# Designing a minibinder for a Pseudonocardiaceae PDZ domain-containing protein

The target is a PDZ domain-containing protein from Pseudonocardiaceae.

Target sequence: MTSLEQPRPARSASTAPQGSVQQVAEKVLPSVVQLQLVTARGAGEGSGIVLSSDGYILTNNHVVDGGGQRGQLTALFHDNRSASVRVVGTDPSSDLAVVKADITGLTPVGLGRSDDLPVGAPVVAIGSPFGLSGTVTSGIISAKDRPVRAGGESGSEDTVLNALQTDAAINPGNSGGPLVDMDGNVVGINSAIYSPGSGQQQAGSVGLGFAIPIDQARRIATELKDTGSATQTTLGVRISNAQQPGAQVRDVTAGGPAQQAGVQSGDVITKIDDRAIVDSDSLVAAVRSHSPGDRVRISITGTGGDRTVDATLTGQKG

Starting binder: MDLGMSYDPNASLEERFRVAQAFLKEFARRAGLKLVKGIVVLTAEQQEELYRAWQEWKRRNPR

Co-folded model of the target and the binder:
Amino acid sequence: MTSLEQPRPARSASTAPQGSVQQVAEKVLPSVVQLQLVTARGAGEGSGIVLSSDGYILTNNHVVDGGGQRGQLTALFHDNRSASVRVVGTDPSSDLAVVKADITGLTPVGLGRSDDLPVGAPVVAIGSPFGLSGTVTSGIISAKDRPVRAGGESGSEDTVLNALQTDAAINPGNSGGPLVDMDGNVVGINSAIYSPGSGQQQAGSVGLGFAIPIDQARRIATELKDTGSATQTTLGVRISNAQQPGAQVRDVTAGGPAQQAGVQSGDVITKIDDRAIVDSDSLVAAVRSHSPGDRVRISITGTGGDRTVDATLTGQKG
Amino acid sequence: MDLGMSYDPNASLEERFRVAQAFLKEFARRAGLKLVKGIVVLTAEQQEELYRAWQEWKRRNPR
């Protein structure tokens, strides 16, 4: 006999919510900075996160990019100090930059992990567009491994992000700031990205926000801090969209991973490991989600039928 | 929204933030939102409204 009666879950005195949105924001906001760039063409602003107590800050490339113009970049910190900052390194392809202020006593952010972050995980987006008064939105991770184009034409490798997608509102004010889990650890860097070729939609107004996964951002930030430039993971192909789902190989770089694996011009790549490749941007995003040295299995549709090959991805300095 | 203030993009960073903080405080008050320990939690719609209202206010209140 099946009964519809079920025991009520036991109520523990220690089950009071610890991860409320307000409490998470209070923990993280001391590590969030506002950045302003002033150039001859005008002023831009965004948010950033403190990486070290001695003044290293992670933000988006577009927050610090003056379009070739000299500019004044200034940070306002949670403790009311302000400082000019210098650019240590940028990576336009990931939309990341590391900057440095000559300041001490800052509170570094806690870094989490993004590879193990499940779809549906609750998250909080934090920005400081008003200095000490932070604006905070919340949502969930609604997708992972979402290819997002921030510029250029389809098939180009300009700025294609392998993004976390969230319904937390992301806009220019919190761009460069943290997307955190309910423990206050950073899982992504907010980035307001839509392809410019199809008309603009603000991500917050349609429930689509994007962030750079922290596992990728950590690797890139470390390279930028240590060397001034970042390595882009590459497969060594030039691609275009196929008439069917997939990325069509136009050219194969001599000596590169694709050539070594036996990929040929005219092949259509349809999967990387378990990840479906539906167009050129999805291939770029999939490759960039990997580190140099990773082995991947590539599924191909070609003239002689379907096949798989193994490739070891490599790095290319940007 | 009338704050009795103006926004000067060439002013010091501290002055510009002071004006922005005054705007946020008044926005939260009018919307019935809590600004607690310098934090306001917004829905997506409220964040869009705040951002839009701030850009409009700056344009209408130059120094």

None of these binders has been made or tested, and all structures and binding effects are predictions.

## The binder's strand and first helix

The first variant puts alanine in place of Leu42, a binder strand residue that rests against target Thr135 and pairs backbones with target Val136. Predicted affinity is about unchanged, and the starting design remains the parent sequence. Alanine loses the Thr135 contact but keeps the pairing and adds a backbone hydrogen bond to target Thr137, so a large side chain seems dispensable here.

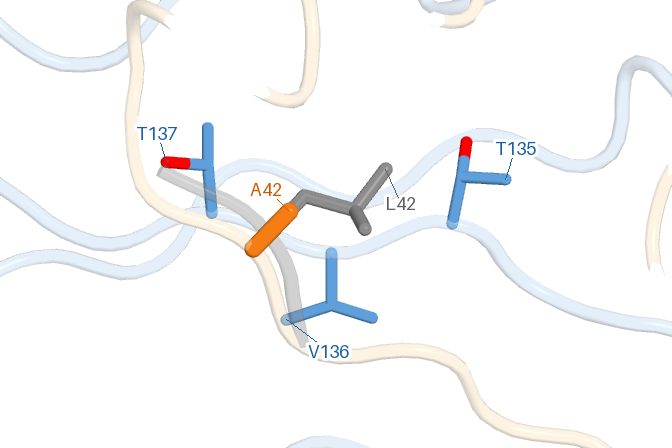
Alanine in place of binder Leu42 near target Thr135, Val136 and Thr137, with the old side chain gray, the new one orange and target residues blue. Only one of the repeated predictions is pictured each time, with dashes for its possible hydrogen bonds; some don't hold up in repeat predictions, and the text doesn't count them.

In the binder's first helix, glutamine goes in place of Phe17, which lies against target Gln34 and Leu76. The predicted effect is positive, and this variant becomes the parent sequence. Glutamine keeps only the Leu76 contact. A polar side chain may suit this partly polar patch, though the contacts alone do not explain the gain.

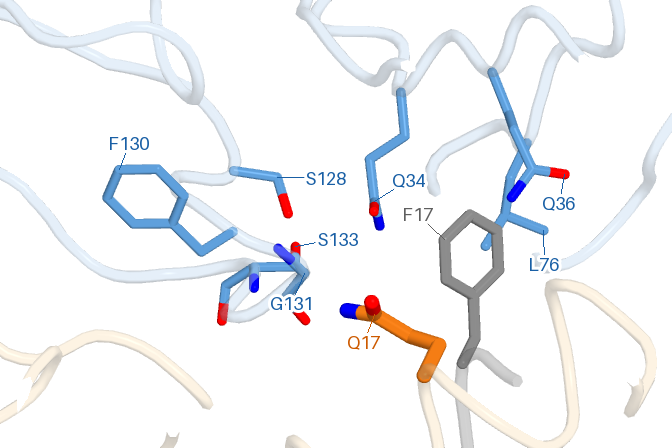
Glutamine in place of binder Phe17, with target residues including Gln34, Gln36 and Leu76.

One turn along, methionine takes the place of Gln21, which hydrogen-bonds to the backbone of target Ser133. Predicted affinity holds steady, so the parent sequence stays. Methionine settles against target Leu132 and Ser133, and the binder shifts, bringing its Ala20 and Leu24 onto target Phe130. The new packing may offset the lost hydrogen bond.

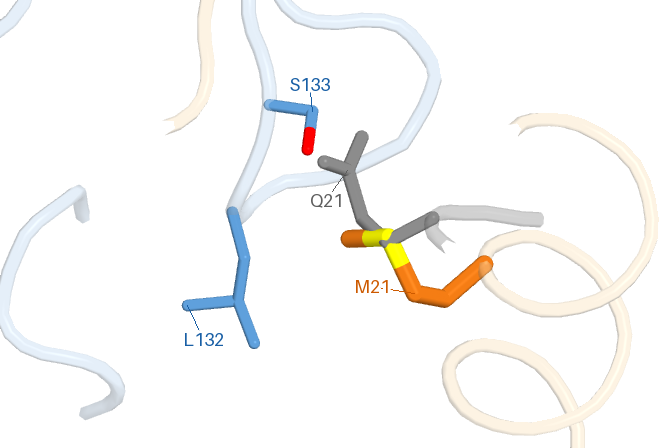
Methionine in place of binder Gln21, beside target Leu132 and Ser133.

Two replacements come together next: lysine in place of Glu14, which hydrogen-bonds to target Ser82, and arginine in place of Leu42, the neighbor of target Thr135 and Val136. Predicted affinity decreases sharply, and both are dropped. The binder has no reliable modelled position. Crowding a long, charged arginine against the paired strands could be responsible, but neither replacement is tested alone.

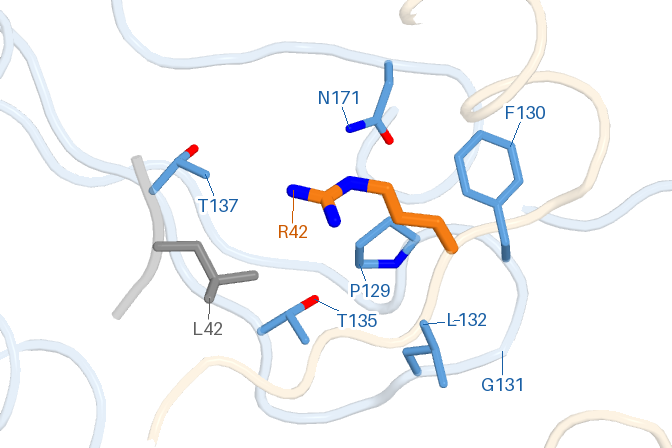
Arginine in place of binder Leu42, overlaid on the parent pose near target Phe130, Leu132, Thr135 and Thr137.

## Where the loop meets the strand

The next variant has asparagine in place of Gly38, a loop residue that grazes target Ser133 and Gly134, and isoleucine in place of Val41, which contacts target Gln18 and Val21. The predicted effect is strongly positive, and both enter the parent sequence.

Asn38 forms a backbone hydrogen bond with target Gly134, while Ile41 touches target Val21, Gln22 and Val136. Binder Gln21 and Leu24 also engage target Phe130. Extended strand pairing and fuller hydrophobic packing are both plausible causes, and the credit cannot be divided.

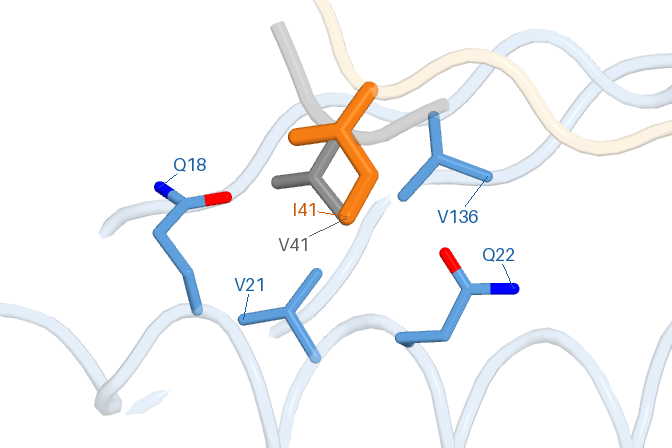
Isoleucine in place of binder Val41, among target Gln18, Val21, Gln22 and Val136.

Aspartate then goes in place of Val36, a loop residue that leans on target Gln22 and hydrogen-bonds to it through the backbone. The predicted effect is neutral, and valine stays. Both contacts survive, probably because a backbone bond asks little of the side chain.

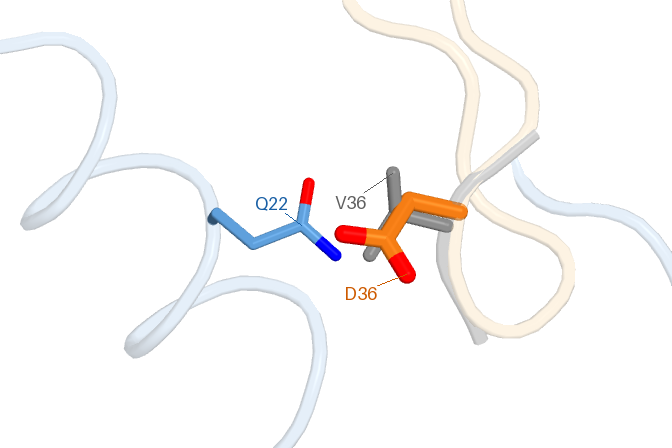
Aspartate in place of binder Val36, beside target Gln22.

## The second helix and the strand

In the binder's second helix, leucine takes the place of Tyr51, which lies on target Pro172 and Gly173. Predicted affinity decreases, so tyrosine is kept. Leucine contacts target Pro129 and Phe130 instead, and the binder moves, pulling its Gln21 and Leu24 off Phe130. The flat ring likely covers the proline-glycine loop better than a shorter, branched side chain can.

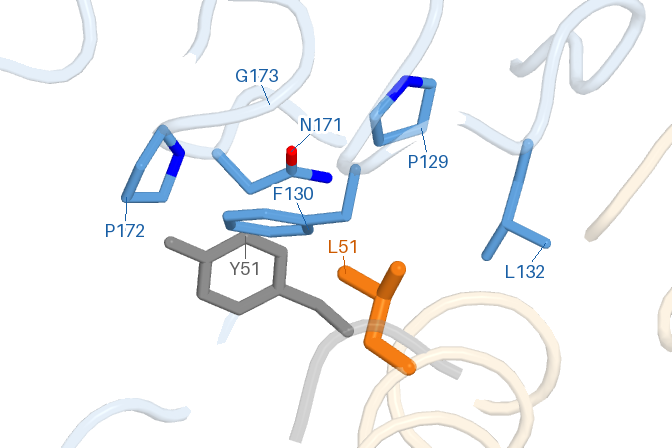
Leucine in place of binder Tyr51, with target residues including Pro129, Phe130, Pro172 and Gly173.

Back on the strand, glutamate goes in place of Leu42, which still touches target Thr135 and pairs with target Val136. The predicted effect is strongly negative, and the variant is discarded. No dependable pose emerges. Since alanine is tolerated here, the likely problem is the cost of burying a charge rather than the loss of leucine.

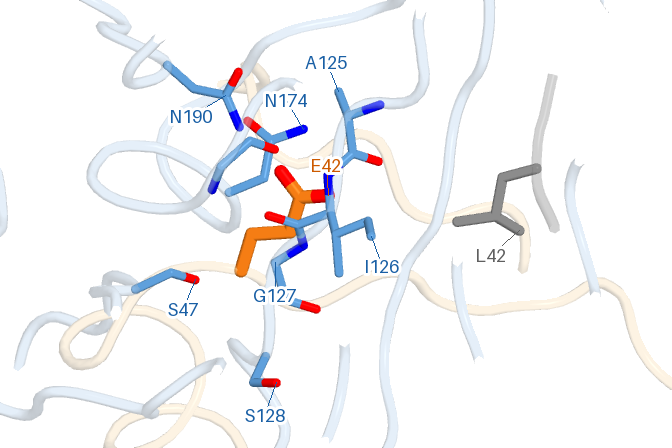
Glutamate in place of binder Leu42, overlaid on the parent pose, with target residues including Ile126, Ser128 and Asn174.

Another strand variant carries lysine in place of Ile39, which nestles among target Ala25, Glu26, Leu29 and Val136. Predicted affinity falls steeply, leaving the parent sequence as it is. The binder cannot be placed with confidence. Despite the nearby Glu26, this patch is mostly hydrophobic and probably compensates poorly for stripping water from a charged group.

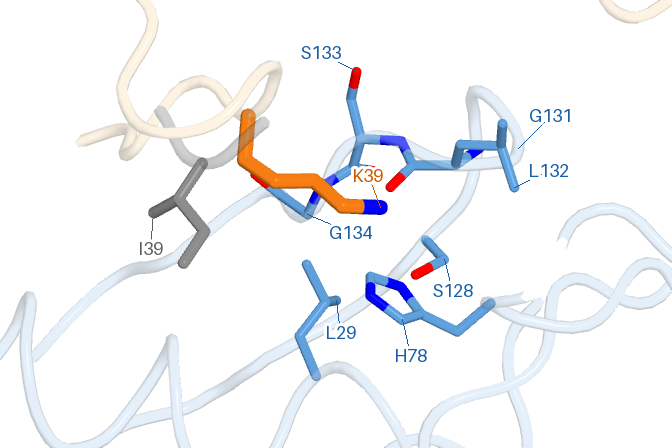
Lysine in place of binder Ile39, overlaid on the parent pose, with target residues including Leu29, Leu132 and Gly134.

Methionine in place of Ile39 changes the same contacts with target Ala25, Glu26, Leu29 and Val136. The predicted effect is negative, though less so than with lysine, and isoleucine remains. Methionine reaches target Gln22 and Gly134 but loses Leu29, and binder Val36 gives up its hydrogen bond to Gln22. Shape seems to matter alongside hydrophobicity, as isoleucine is compact and favors strands.

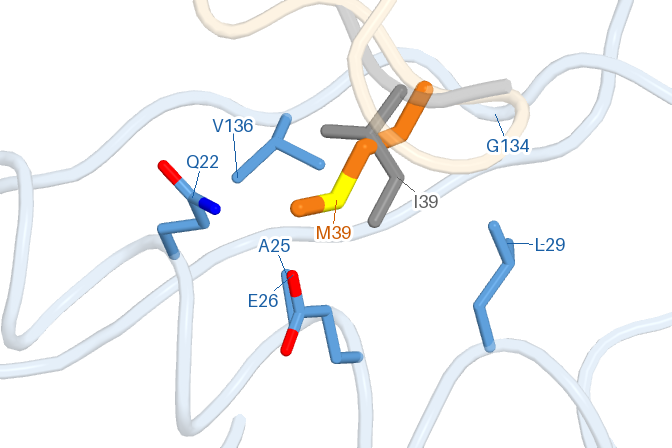
Methionine in place of binder Ile39, among target Gln22, Ala25, Glu26, Leu29, Gly134 and Val136.

## Contacts flanking the strand and along it

Aspartate in place of Val36, the partner of target Gln22, returns together with histidine in place of Glu48, a second-helix residue with no consistent target contact. Predicted affinity decreases, and neither is adopted. Asp36 keeps its contacts but sits near the like charge of target Glu26, while His48 only brushes target Ser205. Because Asp36 alone is neutral, the loss probably involves His48 or the combination.

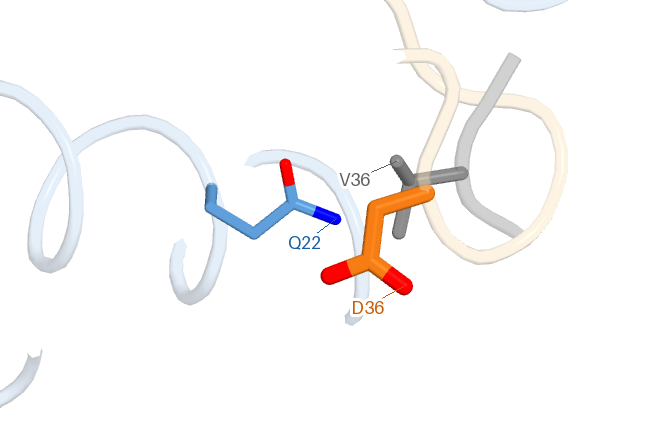
Aspartate in place of binder Val36, one of this variant's two replacements, beside target Gln22.

In the binder's loop, methionine takes the place of Leu35, which just skims target Ser133. There is no appreciable change in predicted affinity, and leucine stays. Methionine's contact is equally faint, suggesting that this position contributes little directly.

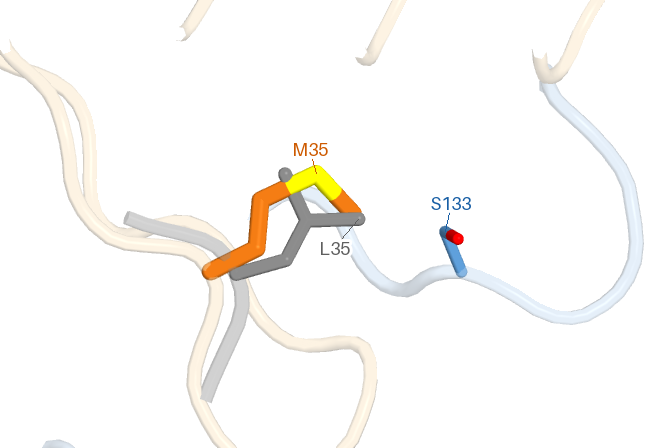
Methionine in place of binder Leu35, near target Ser133.

Late in the second helix, tyrosine goes in place of Lys58, which forms a salt bridge with target Glu45. The predicted effect is negative, so lysine is retained. Tyrosine makes only glancing contact with target Ala43, apparently too little to make up for the lost charge pair.

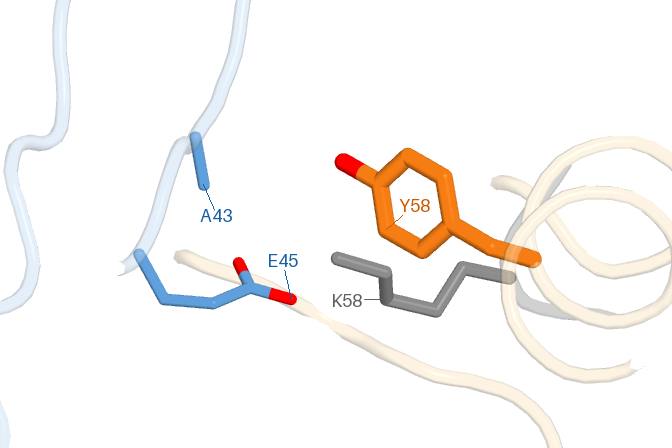
Tyrosine in place of binder Lys58, near target Ala43 and Glu45.

A double strand variant puts histidine in place of Ile41, which touches target Val21, Gln22 and Val136, and methionine in place of Leu42, which meets target Thr135 and Val136. Predicted affinity decreases greatly, and both are set aside.

His41 contacts target Gln18, Val21 and Val136 and hydrogen-bonds to target Ser138. Met42 keeps the backbone pairing but loses Thr135. The binder shifts, and its Gln21 and Leu24 leave target Phe130. A polar ring may fit poorly between the valines, but either replacement could be responsible.

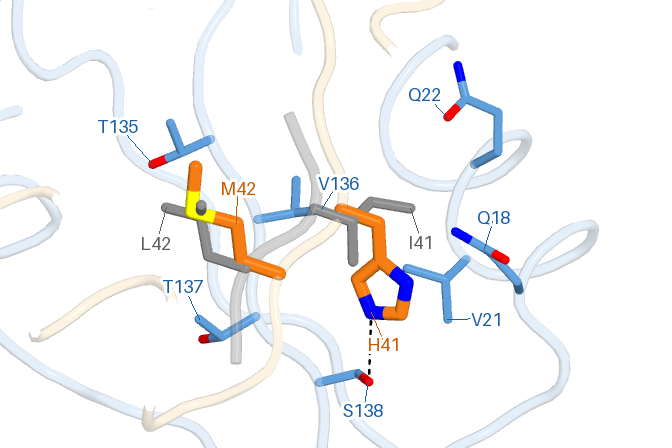
Histidine and methionine in place of binder Ile41 and Leu42, with target residues including Val21, Thr135, Val136 and Ser138.

## The complete interface

The best design carries Gln17, Asn38 and Ile41. Its modelled interface is confident, and its predicted affinity is far above that of the starting binder.

Final binder: MDLGMSYDPNASLEERQRVAQAFLKEFARRAGLKLVKNIVILTAEQQEELYRAWQEWKRRNPR

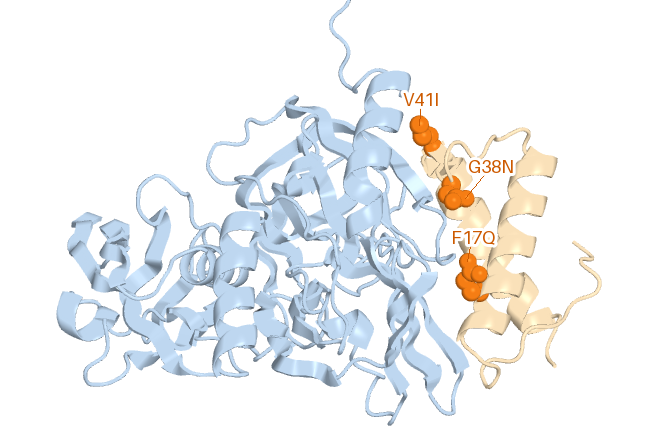
The final complex, with the target pale blue, the binder pale orange and the side chains that differ from the start as orange spheres.

## What this target wants from a binder

The predictions favor a binder whose residues 38, 40 and 42 pair backbones with target Gly134 and Val136. Between them, isoleucine suits position 39, against target Ala25, Leu29 and Val136. Isoleucine at 41, against target Val21, is favored together with asparagine at 38. Position 42 accepts leucine or alanine.

On the binder's helices, the predictions favor glutamine over phenylalanine at 17, tyrosine at 51 over target Pro172 and Gly173, and a positive charge at 58 facing target Glu45. Binder Ala20, Leu24, Leu50 and Trp54 gather around target Phe130, though none is varied. Positions 21, 35 and 36 each tolerate the single replacement tried.

The predictions argue most strongly against charged side chains at binder positions 39 and 42, and against combining His41 with Met42. They also disfavor methionine at 39, Asp36 combined with His48, and giving up the ring at 51 or the salt bridge at 58.